Student: A tryptophan on a strand, beside helices rich in acidic residues, marks this site on a RelE/ParE family toxin from a Micrococcales type II toxin-antitoxin system. The binder is a nanobody, numbered sequentially along its chain.

The target sequence is: MTFAWREHDEAHEELRAAVHWYEDKREGWGDSIADAVESAVDSILDPSISWGFYRGRRRTPQVYSRSVAGFPFDIIYLLIDGEVYIVAYAHERRHPGYWEHRVKG

The starting nanobody is: EVQLVESGGGVVQPGGSLRLSCAASGFVFYIRAMYWYRQAAGIERELIASISRDGSTDYADSVKGRFTISRDNSENTMYLQMNSLRAEDTGLYYCVKGKRSRVRNFLNPDVDHWGQGTLVTVSS

Backbone model:
């Protein structure tokens, strides 16, 4: 069983920009980050794999993160009514919590 | 899990038109190349159209000028507009997910997931 998922428009743009940036640096690197993101999303959607609290903190609503293997990005997401909602593909150099406005309705 | 669901197939007369749709889920649709294949009875699957992440398209010679592939990334949907249909276009049409964001070699695409197919029958 896997969860349905959706993503915030700003998260969509973050990933699109990251894929373009890496591909501009070297042919094939955009594919590499895209592959890593899909693997991370697959693990997020697999209910047999534990979710990690964002920065180890309990919150209301709860925020989770999953690292993108091999790249300096984390996927920041929520679980809402059994659906995964991706709010950010956060580069490690960005200010922690810069995406918090995306969580509020 | 990756799901690709085709629709829009049916029976049409020669010269007619159909529009196929492919609803995609379980992966990040907008960053992947996508493909349409078809298979007539008794022959191997034929790649007929491709679309890259950036919207660049390519076509098999057999459909060039008659078919148009497109994508709507906001709806996670790919389309195939088929015009001027011929009897030889009859077959099962598959939506196919690429492993790459770009189509690097139309003759040898790197693909990993297939839909169940939608049947197109062109008969008089």
């Amino acid at each position: 069983m896997t969860f349905a998922w959706r993503e915030h428009d700003e998260a969509h743009e973050e990933l699109r920009a990251a894929v373009h940036w890496y591909e501009d640096k070297r042919e094939g690197w955009g594919d590499s980050i895209a592959d890593a993101v899909e693997s991370a999303v697959d693990s997020i959607l697999d209910p047999s794999i534990s979710w990690g609290f964002y920065r180890g903190r309990r919150r209301t609503p709860q925020v989770y993160s999953r690292s993108v293997a091999g790249f300096p990005f984390d996927i920041i997401y929520l679980l809402i009514d059994g659906e995964v909602y991706i709010v950010a593909y956060a580069h490690e150099r960005r200010h922690p919590g810069y995406w918090e406005h995306r969580v509020k309705g | 899990e990756v799901q690709l669901v085709e629709s829009g197939g049916g029976v049409v007369q020669p010269g007619g038109s159909l529009r196929l749709s492919c609803a995609a889920s379980g992966f990040v649709f907008y960053i992947r190349a996508m493909y349409w294949y078809r298979q007539a009875a008794g022959i191997e699957r034929e790649l007929i159209a491709s679309i890259s992440r950036d919207g660049s398209t390519d076509y098999a010679d057999s459909v060039k000028g008659r078919f148009t592939i497109s994508r709507d990334n906001s709806e996670n949907t790919m389309y195939l507009q088929m015009n001027s249909l011929r009897a030889e276009d009859t077959g099962l049409y598959y939506c196919v997910k690429g492993k790459r964001s770009r189509v690097r070699n139309f003759l040898n695409p790197d693909v990993d997931h297939w839909g169940q197919g939608t049947l197109v029958t062109v008969s008089s």

Tutor: Every structure and binding change here is a computational prediction, not an experimental observation. Each mutant is compared with the parent, the best design so far.

Student: What does S101L do in the binder's CDR3?

Tutor: S101 hydrogen-bonds to target D31 through both backbone and side chain. The mutant underperforms in silico. It has no reliable pose, so contacts cannot explain the loss, and serine stays.

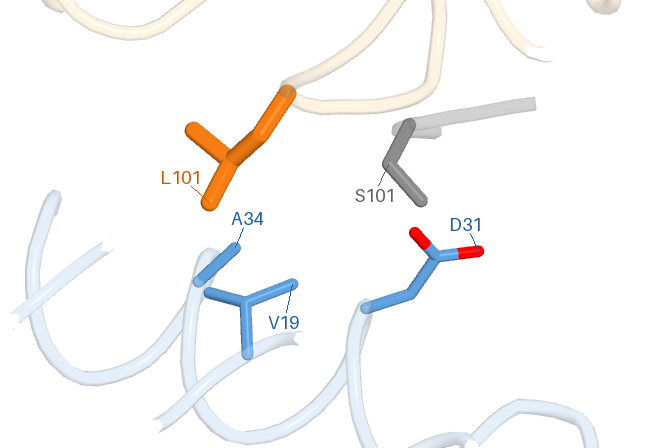
S101L near target V19, D31 and A34, with the old side chain gray, the new one orange and target residues blue. Each close-up shows one of several predicted models, with close polar atoms joined by dashes; the discussion ignores those that don't recur across predictions.

Student: And R32H, in CDR1?

Tutor: R32 forms salt bridges with target D35 and E38, rests against A34 and E38, and hydrogen-bonds to the A34 backbone. Histidine brings a large predicted loss. Its placement is uncertain, but a shorter, mostly neutral side chain probably cannot sustain those bridges.

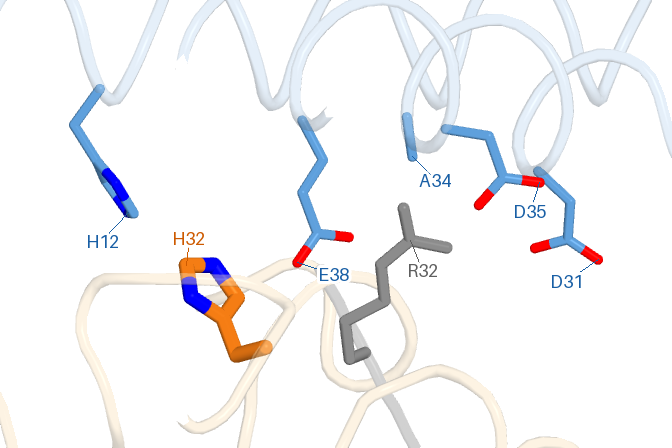
R32H with target H12, D31, A34, D35 and E38.

Student: What about Y30H, in the same loop?

Tutor: Y30 hydrogen-bonds to target E7 and lies against E7, H12 and L15. The mutation is predicted to weaken binding. No dependable pose emerges, though the smaller ring may fail to span that surface.

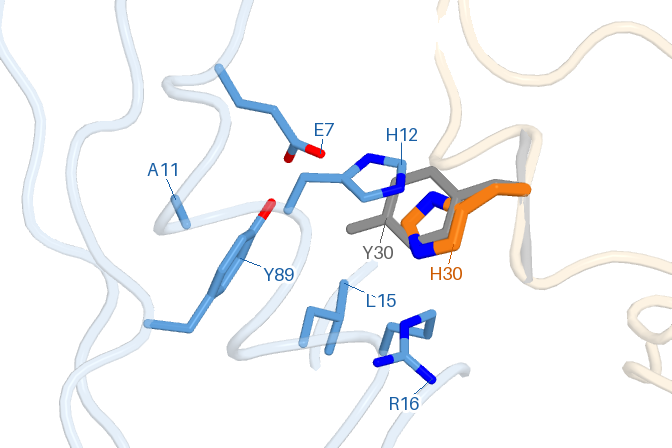
Y30H laid onto the parent's pose, with target E7, A11, H12, L15, R16 and Y89.

Student: How does N105R fare?

Tutor: N105, in CDR3, makes no consistent contact with the target. The mutant is less likely to bind, by the model. With no trustworthy pose and no known contact to lose, the cause is unclear.

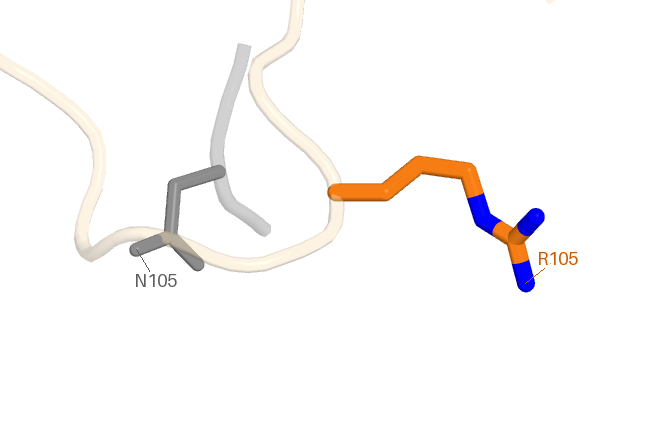
N105R laid onto the parent's pose, with no target residue close enough to draw.

Student: What happens with Y30T?

Tutor: Threonine replaces the ring that meets target E7, H12 and L15, and the result is a predicted loss. The geometry is unresolved, but threonine is plausibly too short to cover that patch.

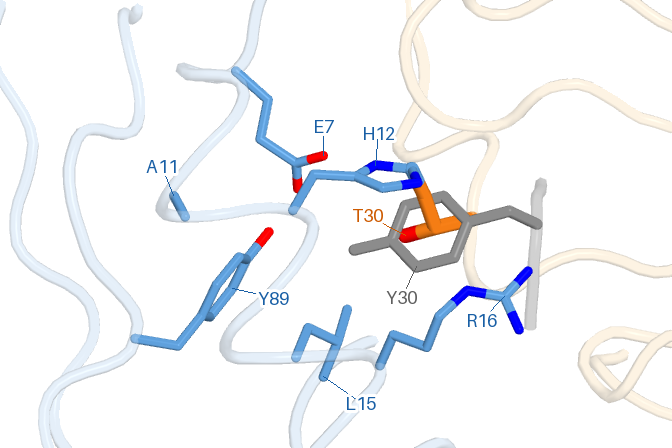
Y30T with target E7, A11, H12, L15, R16 and Y89.

Student: And Y30R?

Tutor: This puts a positive charge where tyrosine hydrogen-bonds to target E7. It underperforms in silico, and the model cannot place it reliably. Offering E7 an opposite charge apparently does not make up for the ring.

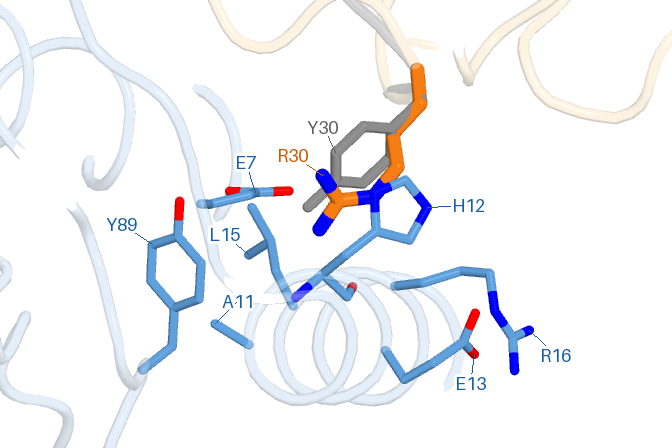
Y30R laid onto the parent's pose, with target E7, A11, H12, E13, L15, R16 and Y89.

Student: What does R53Y do in CDR2?

Tutor: R53 touches only target V19. Tyrosine is predicted to strengthen binding, and this mutant becomes the parent. Y53 lies along target R16, V19 and H20, and hydrogen-bonds to H20. Elsewhere, binder V28 gains a backbone hydrogen bond to target E38, binder I31 reaches V19, and binder R102 settles against E23. The ring probably suits this helical face because it offers a broad surface and a polar tip without bringing positive charge near target R16.

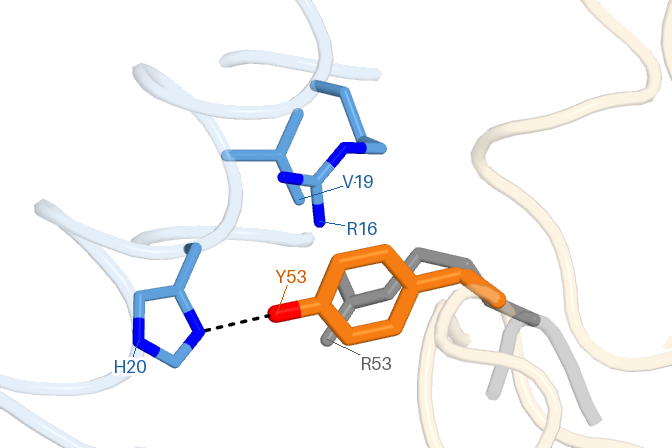
R53Y with target R16, V19 and H20.

Student: On that parent, how does R32I compare?

Tutor: Here R32 contacts target A34 and bridges to D35 and E38. Isoleucine makes the nanobody far less likely to bind, by the model. I32 touches E38 but forms neither salt bridge, and binder V28 loses its packing against E38. A hydrocarbon side chain likely leaves these carboxylates poorly compensated.

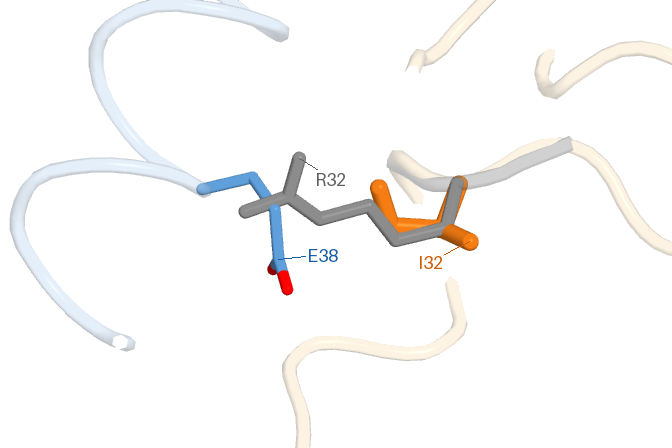
R32I beside target E38, with the old binder laid onto the new pose.

Student: What about V28I, in CDR1?

Tutor: V28 sits against the target's tryptophan, W5, and against E38, with which it also shares a backbone hydrogen bond. The mutant outperforms the parent in silico, so V28I is carried forward with R53Y. I28 keeps those contacts and adds target L15. The extra carbon seems to fill hydrophobic space well enough to outweigh losses elsewhere: binder S101 gives up its side-chain hydrogen bond to D31, and binder R102 its packing against E23.

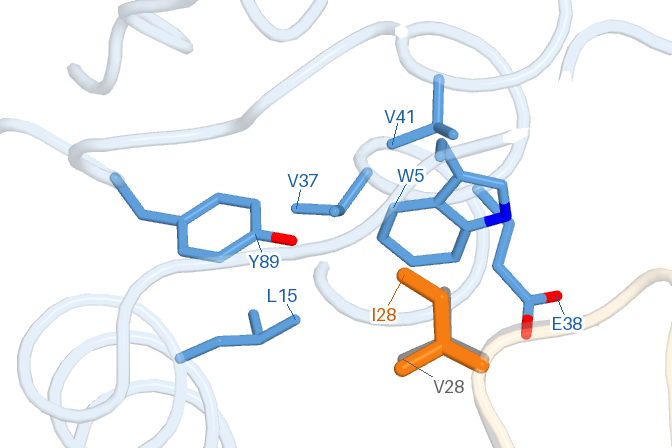
V28I with target W5, L15, V37, E38, V41 and Y89.

Student: And next door, F27H?

Tutor: Binder F27 only grazes target E38. Histidine gives a predicted loss. H27 contacts target D42 and hydrogen-bonds to it, while binder I28 picks up target V41 and Y89 but loses both its packing and its backbone bond with E38. The new bond may come at the price of shifting the loop from a better position.

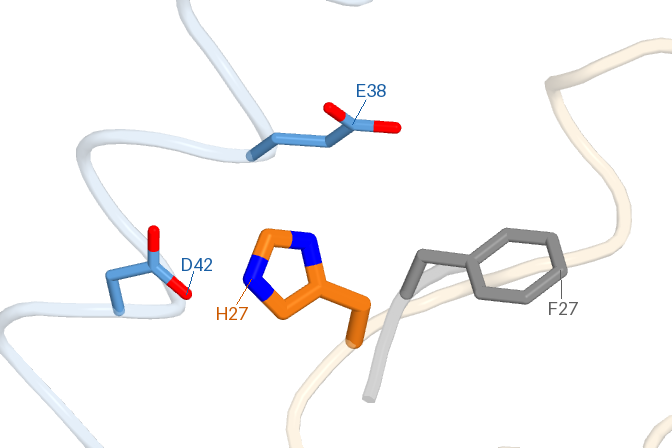
F27H with target E38 and D42.

Student: What does Y30K do?

Tutor: In this parent, Y30 hydrogen-bonds to target E7 and lies against E7, H12, L15 and R16. Lysine is predicted to weaken binding sharply. K30 forms a salt bridge with E7 and still touches H12 and L15, but the packing against E7 and R16 is gone. As with arginine, a flexible charged chain appears to be a poor substitute for a broad ring.

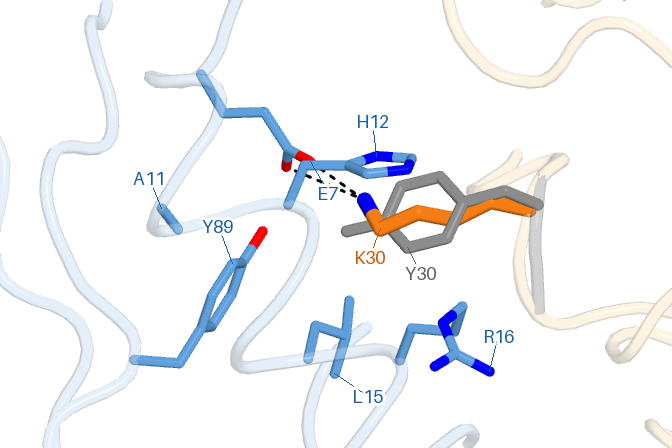
Y30K with target E7, A11, H12, L15, R16 and Y89.

Student: How about Y30L?

Tutor: Leucine replaces the same tyrosine, with its bond to target E7 and its contacts along the helix. This mutant underperforms in silico. L30 keeps target H12, L15 and R16 but loses E7 entirely. Binder I28 gains target V37 and V41, and binder R32 leaves A34. Taken together, the replacements suggest that position 30 needs both bulk against the helix and a hydrogen bond reaching E7.

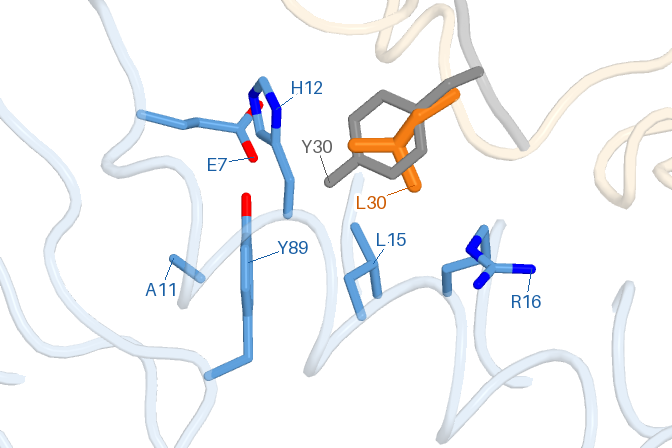
Y30L with target E7, A11, H12, L15, R16 and Y89.

Student: Back in CDR2, what happens with Y53K?

Tutor: Y53 now rests on target V19 and H20 and hydrogen-bonds to H20. The predicted loss is large. K53 retains only V19, much like the original arginine, and binder I31 loses its own contact with V19. Binder S101 regains its bond to D31 and binder R102 its packing against E23, evidently without compensating. Both basic residues at position 53 miss H20, which may be why tyrosine is preferred.

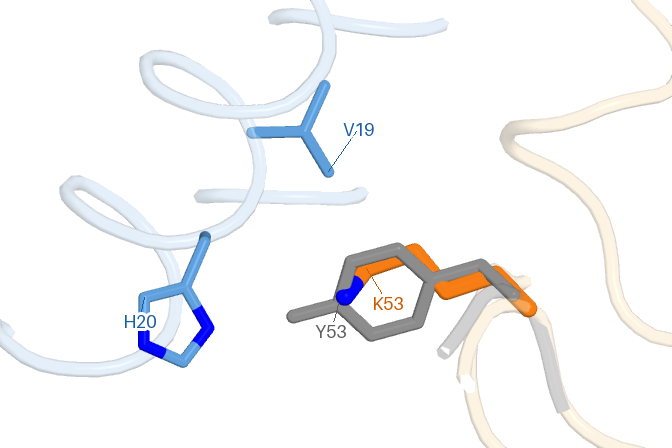
Y53K with target V19 and H20.

Student: And R32K?

Tutor: The parent's arginine touches target A34 and pairs with D35 and E38. With lysine, the nanobody is less likely to bind, by the model. K32 keeps both salt bridges but loses A34. Charge probably matters most, since histidine and isoleucine cost their parents more, while arginine's longer reach and flat guanidinium group may improve the fit.

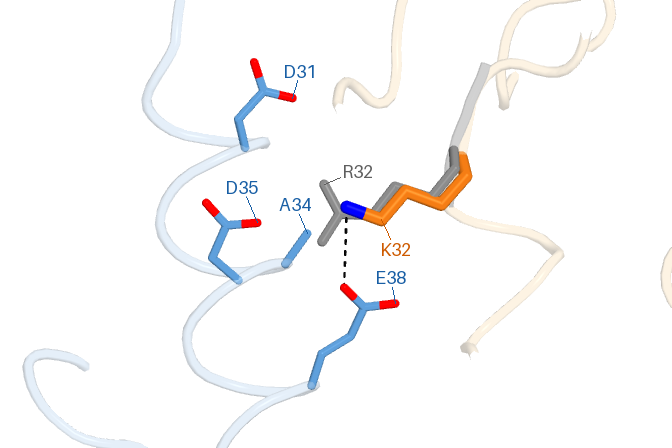
R32K with target D31, A34, D35 and E38.

Student: What does S101L do on the R53Y/V28I parent?

Tutor: Here S101 has only a backbone hydrogen bond to target D31. The mutation is a predicted gain and joins the parent. L101 keeps that bond and nestles against target V19, E23, G30 and D31, although binder R32 loses contact with A34. Glycine has no side chain, so G30 plausibly leaves room for leucine.

The same mutation underperforms in the starting design, where serine's side chain still bonds to D31. With that bond already gone, replacing serine may cost less. The two intervening mutations may also alter how the loop sits, but neither can be singled out as the cause.

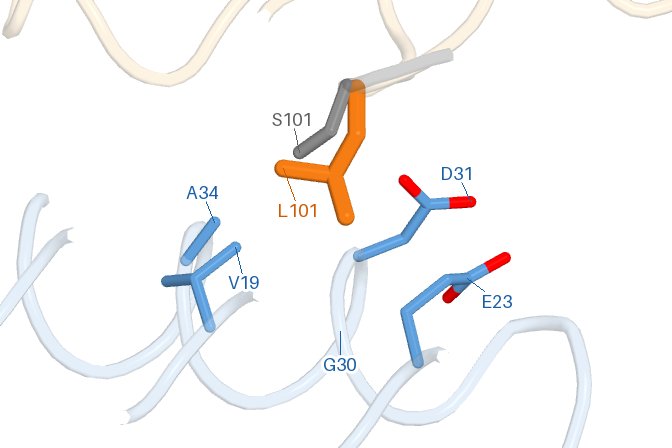
S101L with target V19, E23, G30, D31 and A34.

Student: What about R104E, in CDR3?

Tutor: R104 forms salt bridges with target E23, E27 and D31 and leans on E27. Predicted binding is essentially unchanged, and the parent keeps arginine. E104 loses the bridges and puts negative charge near E27 and D31, so the contacts do not explain this tolerance. Salt bridges exposed to water often contribute little, which might apply here.

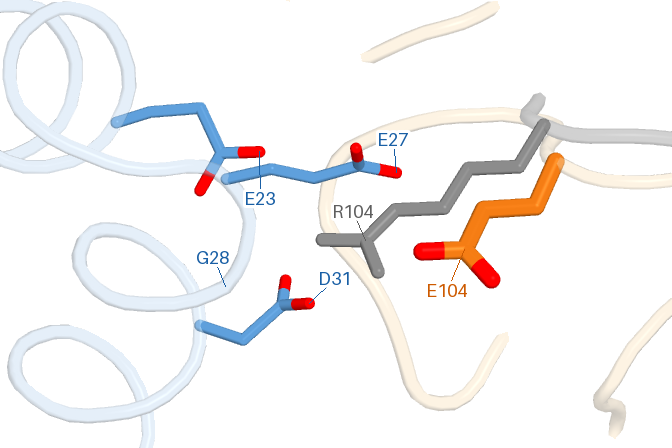
R104E with target E23, E27, G28 and D31.

Student: Which design ranks highest, then?

Tutor: V28I/R53Y/S101L, which far outperforms the starting nanobody in silico and has a confidently modelled interface.

Its sequence is: EVQLVESGGGVVQPGGSLRLSCAASGFIFYIRAMYWYRQAAGIERELIASISYDGSTDYADSVKGRFTISRDNSENTMYLQMNSLRAEDTGLYYCVKGKRLRVRNFLNPDVDHWGQGTLVTVSS

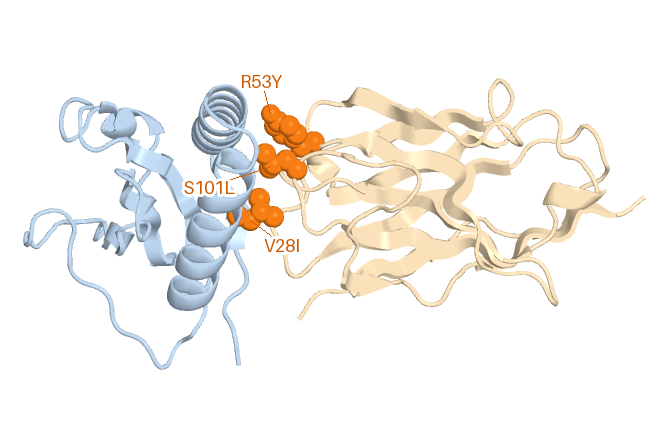
The whole final complex, with the target pale blue, the binder pale orange and the side chains of V28I/R53Y/S101L as orange spheres.

Student: What does this target want from a binder?

Tutor: In CDR1, the predictions favor isoleucine at 28 against target W5, L15 and E38, tyrosine at 30 linking target E7 to the neighboring helix, and arginine at 32 pairing with target D35 and E38. Binder I31 adds hydrophobic contact with L15, V19 and A34, though no mutant tests it. In CDR2, they favor tyrosine at 53 over target V19 and H20.

In CDR3, they favor leucine at 101 beside target V19 and G30, given a parent carrying I28 and Y53. Binder R100, R102 and R104 face acidic residues, but the first two are untested and the third tolerates charge reversal, so a modelled salt bridge need not be an important one.

The predictions argue against trading either tyrosine for a flexible basic residue, shrinking position 30, or removing the charge at 32, and they also disfavor F27H and N105R. Acidic as this site is, the predicted gains come from uncharged side chains that cover more of its surface.